What a nanobody needs to hold lysine decarboxylase 2: a guided set of questions

The nanobody covers a mixed surface on its target, the bacterial constitutive lysine decarboxylase 2, an enzyme that converts lysine to cadaverine. Oily and aromatic side chains sit there beside histidines, glutamines and an arginine, spread over helices, strands and loops. No measured affinities support anything below: structures and outcomes alike are computed predictions.

Target sequence (possibly one domain of the protein): MIRQHQLPQLMLSAFDVLPEMKMTPHHAWQRQIKGEVETIELENLVGRISANMILPYPPGVPLLMPGEMITEESRAVLDFLLMLCSIGRHYPGFETDIHGAKRDEDGVYRVRVLKNDERLAR
Starting nanobody sequence: QVQLQESGGGLVEAGGSLRLSCLGSGLTFIFMFDGWFRQAPGKEREFVASILTLFGSTNYADSVKGRFTISRDNAKNTVYLQMSSLKPEDTAVYYCAGMDYEGNDVWGQGTQVTVSS

Here is the predicted structure of the unmutated complex.
């Protein structure tokens, strides 16, 4: 069982190093509308640009905006999300709803990211 | 089922003004984004303006900056596009769109705007 004091400290750690803004949320939405998105496993998010807002509920505060990327320096944000995903396995009844991430039938959480596109490197 | 319906399109002389409205109906619905897109005959649909609903930031295509303004009335669940200094090049079908917090896009049916010389 997660002790009451550990979860608030983990949340504070997740805000110490913020994800990197690679493009505005507006530009990310334009990419998503063009279909330039793909779905990946949540654990593989480092180095990918999120297509969606990722928002654990509760408390309903966004951890990742469309167009932001988690780096190795901000990996704590991903670790927090993965911890939330594991809560339902170890503590039934305490599952956190994570908007922007879907738990598939295999139990794996997946998220939508912008496609890596050689045209962006030009 | 959430639906978007545009209104306010029509024929207007160059240099004129027009205000488009986009009404959301169905279940109470909160979008993360609201936006306007347009499509002229024979061309691909292009971005016009967007607003990030919670934070109020806006973005505009370069071709409309300074002439068009997007806004939202949350109480009426309505998005507006105030268009001024209209040009024949602005002639198109205008679509409103929204993206919900799950990443789903909802589109309106479109409203025709025709700008005569």

Numbering runs sequentially along each chain as shown. On the target, P25, H26, H27, W29, Q30, Q32 and I33 lie in helices, L55, H99 and R112 in strands, and N52, M53, P62, M65, P66 and G100 in loops. In the starting model, the binder's CDR1 residue F33 lies against target P25, H26 and W29. In CDR2, S50 and S57 hydrogen-bond to target H26, while L52 touches P25. In CDR3, E102 hydrogen-bonds to target H99, D105 to W29 and Q32, and the backbone of G103 to Q32 and R112. Each mutant below is compared with the reference, meaning the best design so far; at first, that is the starting nanobody.

Could you kindly advise me whether G35L, in CDR1, weakens or strengthens the predicted grip of this binder on the target?

Result: It weakens it, by a large predicted margin, so the reference is unchanged. G35 makes only marginal contact with target W29. With leucine the model gives no reliable placement, so its new contacts cannot be read. A likely reason is size: glycine has no side chain, and leucine must find room for one.

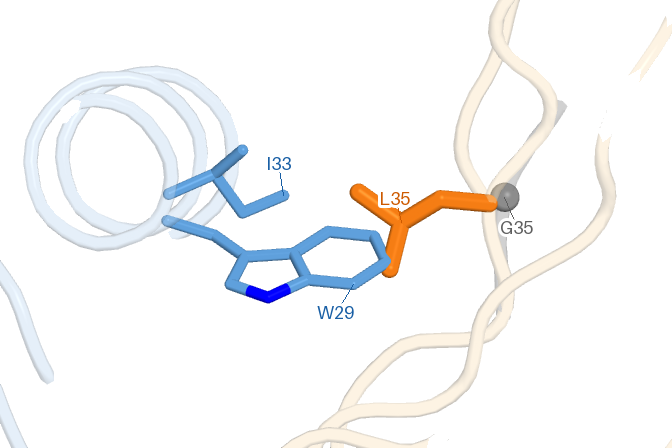
Close-up of G35L, laid onto the earlier design's pose, near target W29 and I33, with the old side chain gray, the new one orange and the target blue. Throughout, dashed lines are the polar contacts of just the one model drawn; some don't hold up in repeat predictions, and the text doesn't count them.

Should L52F, in CDR2, together with E102D, in CDR3, be considered a gain-of-binding variant?

Result: Yes, the pair is predicted to gain binding, and both edits enter the reference. L52 touches target P25 alone; F52 also reaches H26, M53 and M65. D102 keeps the hydrogen bond to target H99 but loses the packing E102 had there. The larger aromatic surface at 52 probably helps, though the pair does not separate the two contributions.

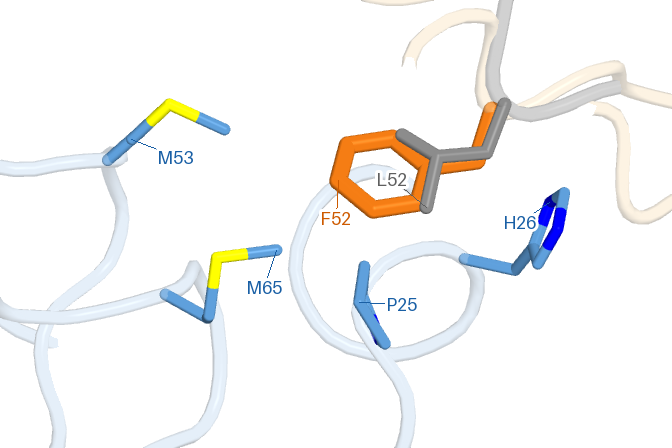
Close-up of L52F beside target P25, H26, M53 and M65.

Is F52G, in CDR2, tolerated without loss of predicted affinity?

Result: No, affinity is predicted to fall, and by a lot; F52 stays in the reference. The phenylalanine lies against target P25, H26, M53 and M65. Glycine has no side chain to replace that surface, and the model no longer places the binder reliably. As a lone edit, this points directly at the side chain of F52 as important.

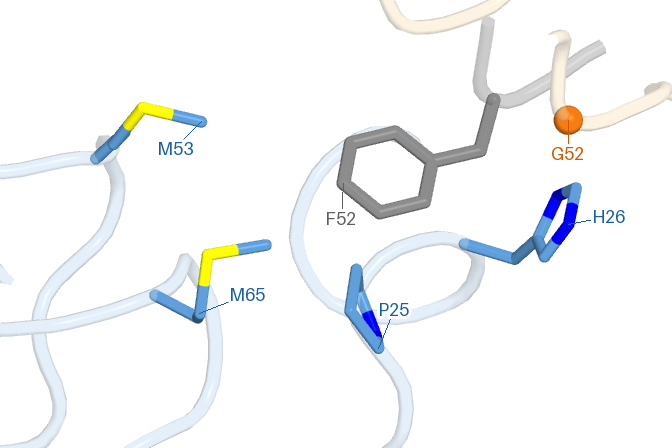
Close-up of F52G beside target P25, H26, M53 and M65.

How does G98P, in CDR3, change predicted affinity for the target?

Result: It probably lowers it, and the predicted drop is large; the reference keeps G98. This glycine contributes little direct contact, only a marginal one with target W29. The proline version has no dependable modelled pose. Proline is much more rigid than glycine, so the loop may be unable to keep its shape.

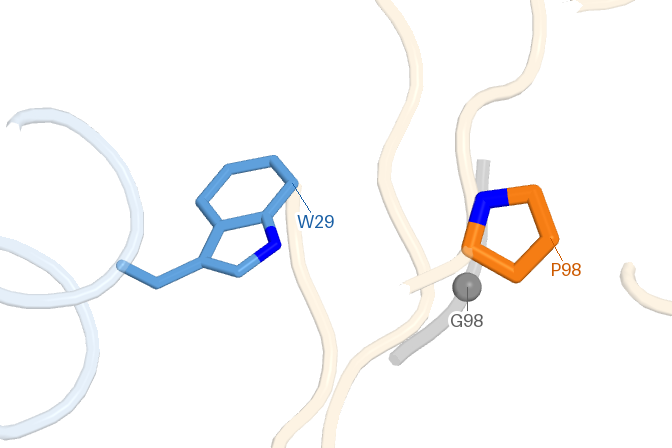
Close-up of G98P near target W29.

Would F55D, in CDR2, be a step backward for this binder?

Result: No, it is a predicted step forward, and D55 joins the reference. F55 packs against target M65, whereas D55 makes no lasting contact with the target. The contacts therefore do not explain the gain. What the mutant does show is that an oily side chain is not required here, even with a methionine nearby.

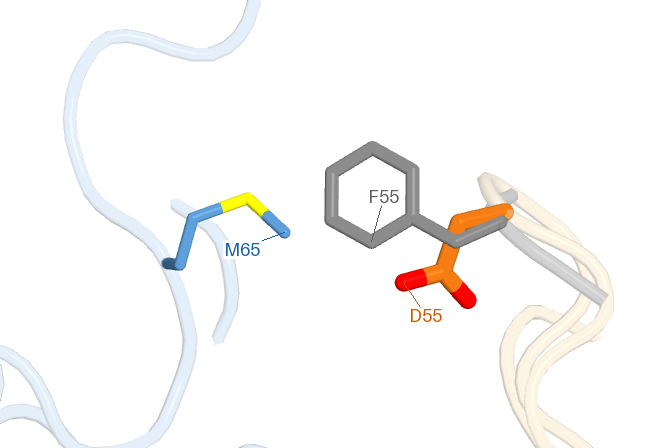
Close-up of F55D near target M65.

Assess whether the variant joining F52M and S57R, both in CDR2, is likely to gain or lose affinity for the target.

Result: It is likely to lose affinity, with a large predicted drop, and neither edit is kept. M52 still packs on target P25 and M65 but gives up H26 and M53. R57 retains its backbone hydrogen bond to H26 but loses the one made by the serine side chain. Elsewhere, binder M32 gains target P66 while L54 loses M65. The poorer contacts at 52 and 57 may both contribute; the pair cannot apportion the loss.

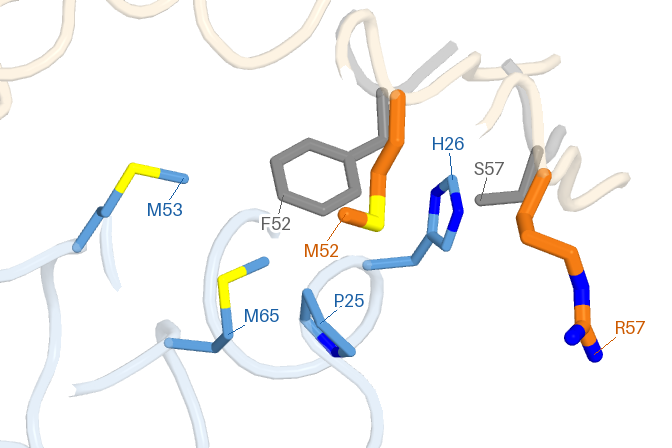
Close-up of F52M and S57R around target P25, H26, M53 and M65.

Could you kindly advise me whether G98M with D102K, both in CDR3, weakens or strengthens the binder's predicted grip?

Result: It weakens it greatly in the predictions, and the reference stands. M98 finds no stable partner on the target. D102 had hydrogen-bonded to target H99; K102 loses that bond and only grazes N52 and R112. Binder Y101 also leaves M53, and D105 loses its hydrogen bond to Q32, while M99 gains packing on Q32. Placing a positive lysine near the positive R112 is a plausible part of the problem, but G98M may matter as well.

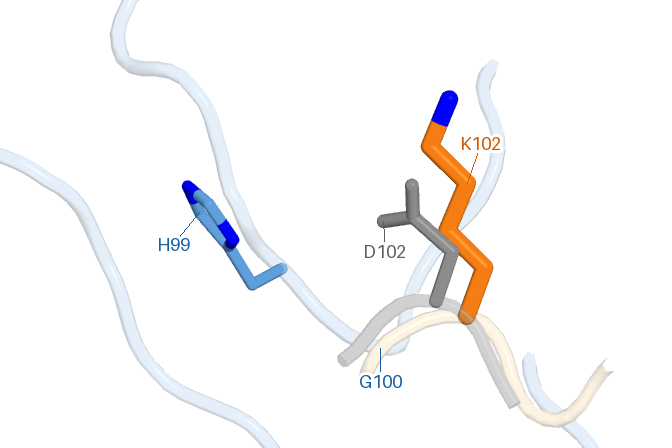
Close-up of D102K near target H99 and G100.

Should F33L, in CDR1, with D105N, in CDR3, be considered a gain-of-binding variant?

Result: Yes, a gain in binding is predicted, and both edits are carried forward. L33 keeps the packing of F33 on target P25, H26 and W29. N105 keeps the hydrogen bonds of D105 to W29 and Q32, though it gives up packing on I33. The listed contacts show what survives rather than why binding should improve, and the credit cannot be divided.

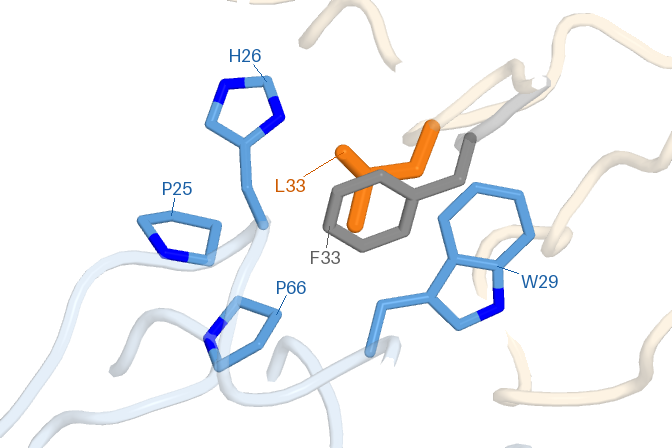
Close-up of F33L near target P25, H26, W29 and P66.

Is S57N, in CDR2, with N105G, in CDR3, tolerated without loss of predicted affinity?

Result: No, a large loss of affinity is predicted, and the reference keeps S57 and N105. N57 preserves both the backbone and the side-chain hydrogen bonds to target H26. G105, by contrast, loses the hydrogen bonds to W29 and Q32. The backbone bond from binder G103 to Q32 and the packing of L54 on M65 also disappear. Losing the polar side chain at 105 is the likelier cause, though the pair leaves this unproven.

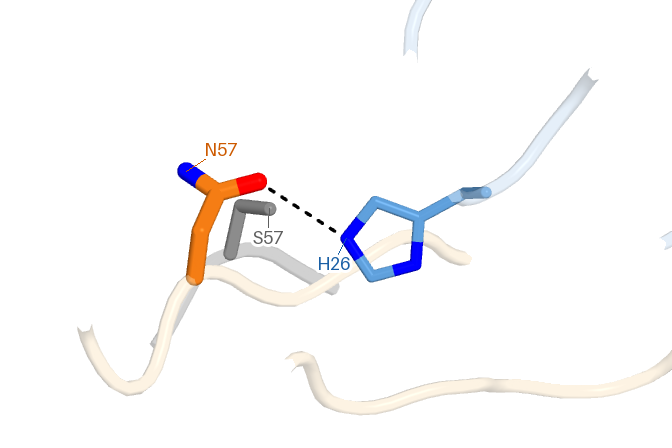
Close-up of S57N beside target H26.

How does L33A, in CDR1, combined with F52D, in CDR2, change predicted affinity?

Result: It probably lowers it, by a wide predicted margin, so L33 and F52 remain. In the reference, L33 covers target P25, H26 and W29, and F52 covers P25, M53 and M65. The double mutant has no trustworthy placement. Alanine offers less surface, and aspartate puts a charge where an oily side chain had been, so either could hurt; they were not tried separately.

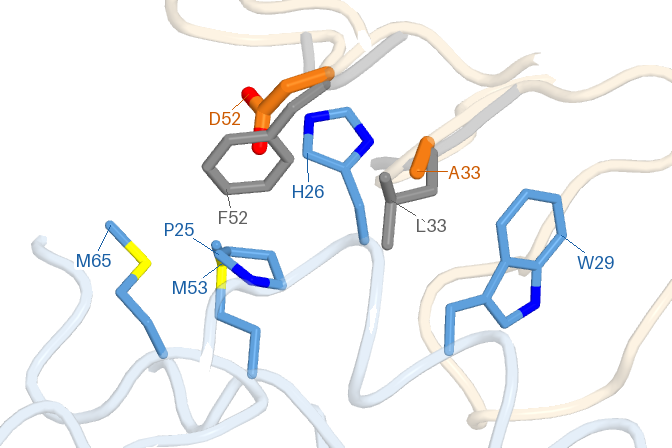
Close-up of F52D and L33A, laid onto the earlier design's pose, near target P25, H26, W29, M53 and M65.

Would D34V, in CDR1, with G56D, in CDR2, be a step backward for this binder?

Result: No, it is more like standing still in the predictions, and the reference is left as it was. Both D34 and V34 make only slight contact with target W29, and position 56 has no stable target contact before or after. Binder N59 gains a hydrogen bond to Q30 while L54 loses packing on M65. These small changes may offset one another.

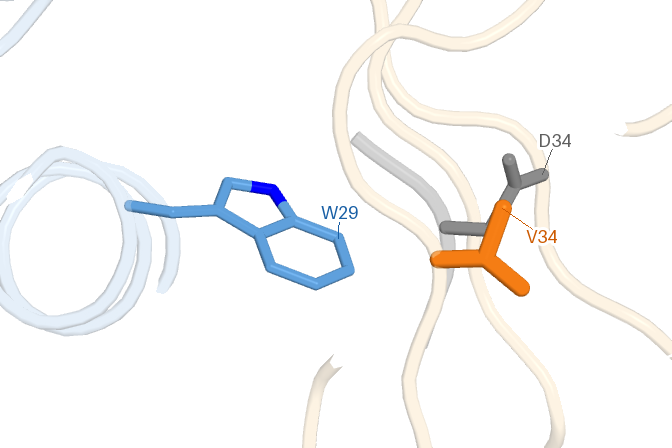
Close-up of D34V near target W29.

Assess whether the L54I variant, in CDR2, is likely to gain or lose affinity for the target.

Result: Likely neither; predicted affinity holds, and L54 stays in the reference. Leucine packs on target M53 and M65, while isoleucine keeps only M65. The two side chains are similar in size and equally oily, which probably explains why the exchange costs so little.

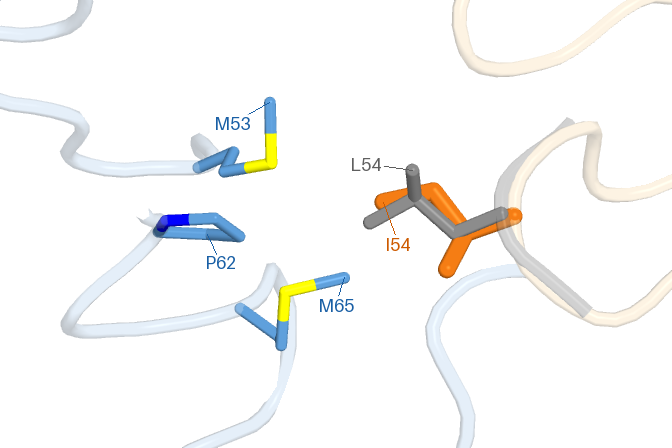
Close-up of L54I near target M53, P62 and M65.

Could you kindly advise me whether G103W with N105M, both in CDR3, weakens or strengthens the predicted grip?

Result: It weakens it, again by a large predicted margin, and neither edit is adopted. W103 packs on target N52, G100, K102, V111 and R112, and its side chain hydrogen-bonds to the backbone of G100. Y101 also gains a backbone-to-backbone bond with G100. But the backbone bonds from G103 to Q32 and R112 vanish, as do those from N105 to W29 and Q32; M105 packs on W29 and I33 instead. L33 also leaves P25, and W107 leaves I33. Extra packing apparently does not repay the lost polar contacts, but the edits are not separated.

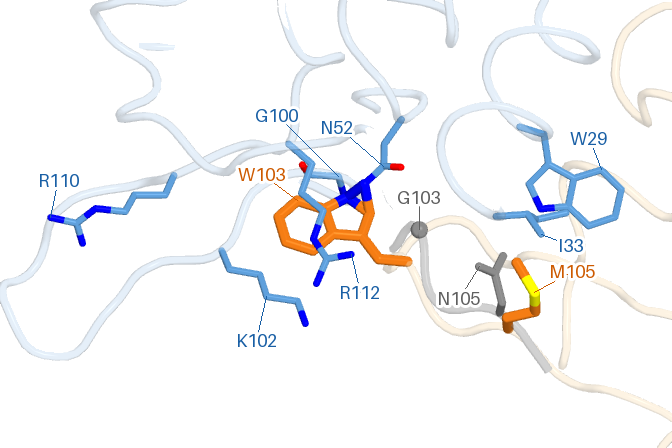
Close-up of G103W and N105M around target W29, I33, N52, G100, K102, R110 and R112.

Should I51E, in CDR2, be considered a gain-of-binding variant?

Result: No, binding is predicted to be neutral, and I51 remains in the reference. Both isoleucine and glutamate do no more than brush target H26. With so little contact at stake, even a change from oily to negatively charged probably has little to act on.

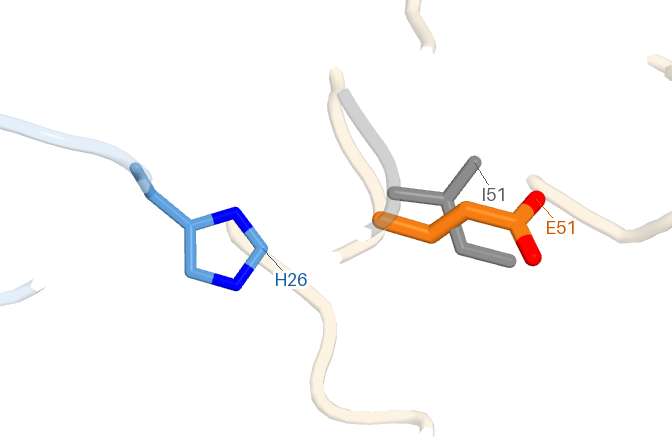
Close-up of I51E near target H26.

Is D34I, in CDR1, with S50W, in CDR2, tolerated without loss of predicted affinity?

Result: No, affinity is predicted to be lost, plainly but not drastically, and the reference does not move. I34 keeps the slight contact with target W29. S50 hydrogen-bonds to H26 and packs on W29; W50 packs on P25 and H26 instead. Binder F31 gains L55, Y57 and G60, but M32 loses M53, and L33 loses P25 and H26. The bulky tryptophan may displace neighbors that were already well placed, though D34I could also play a part.

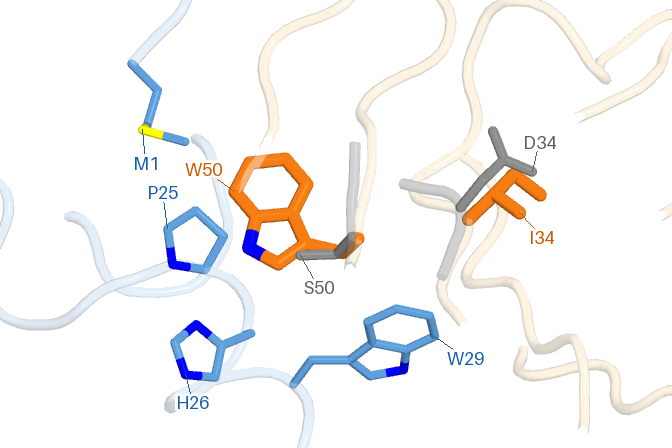
Close-up of S50W and D34I, with the old binder laid onto the new pose, near target M1, P25, H26 and W29.

How does G35A, in CDR1, with S50Y, in CDR2, change predicted affinity?

Result: It probably lowers it, and the predicted loss is large, so G35 and S50 stay. The reference serine hydrogen-bonds to target H26 and packs on W29, while G35 adds only a marginal touch on W29. The model offers no dependable pose for the double mutant. Added bulk at either position is a reasonable suspect, but the result cannot say which edit matters more.

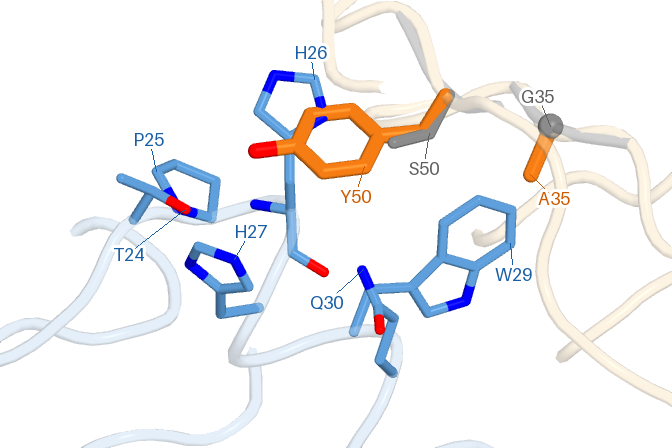
Close-up of S50Y and G35A, laid onto the earlier design's pose, near target T24, P25, H26, H27, W29 and Q30.

The best design overall is therefore the reference carrying F33L, L52F, F55D, E102D and D105N, predicted to bind far better than the starting nanobody.

Final nanobody sequence: QVQLQESGGGLVEAGGSLRLSCLGSGLTFIFMLDGWFRQAPGKEREFVASIFTLDGSTNYADSVKGRFTISRDNAKNTVYLQMSSLKPEDTAVYYCAGMDYDGNNVWGQGTQVTVSS

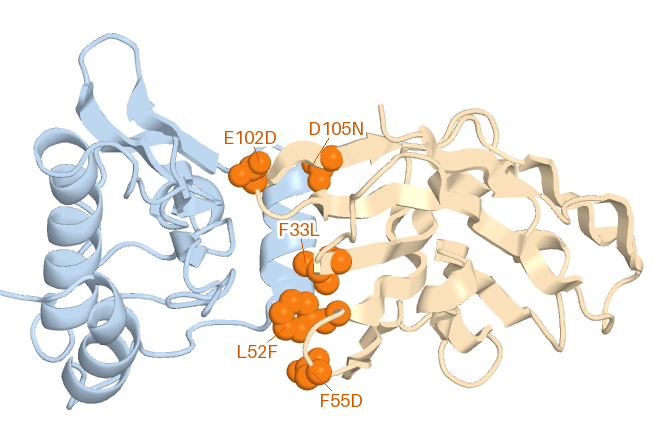
The whole final complex, with the target pale blue, the binder pale orange and the side chains that differ from the start shown as orange spheres.

What does this target want from a binder? The predictions favor an oily CDR2 side chain at 52, best as phenylalanine, against target P25, M53 and M65. Glycine there fails alone; methionine and aspartate fail only in company. Leucine at 33 suits P25, H26 and W29, and alanine appears in a losing pair. Small, polar S50 and S57 serve H26; larger replacements occur only in losing pairs, so their individual costs remain uncertain.

In CDR3, the predictions favor a short acid at 102 for H99, a polar side chain at 105 for W29 and Q32, and glycine at 103, whose backbone bonds to Q32 and R112. Lysine at 102, glycine or methionine at 105, and tryptophan at 103 all belong to losing pairs. Leucine at 35 and proline at 98 are best avoided, since each fails alone. Positions 51 and 54 tolerate the single changes tried, and 55 accepts aspartate with a predicted gain. The broad lesson is to fill the oily patch while keeping the polar contacts around it.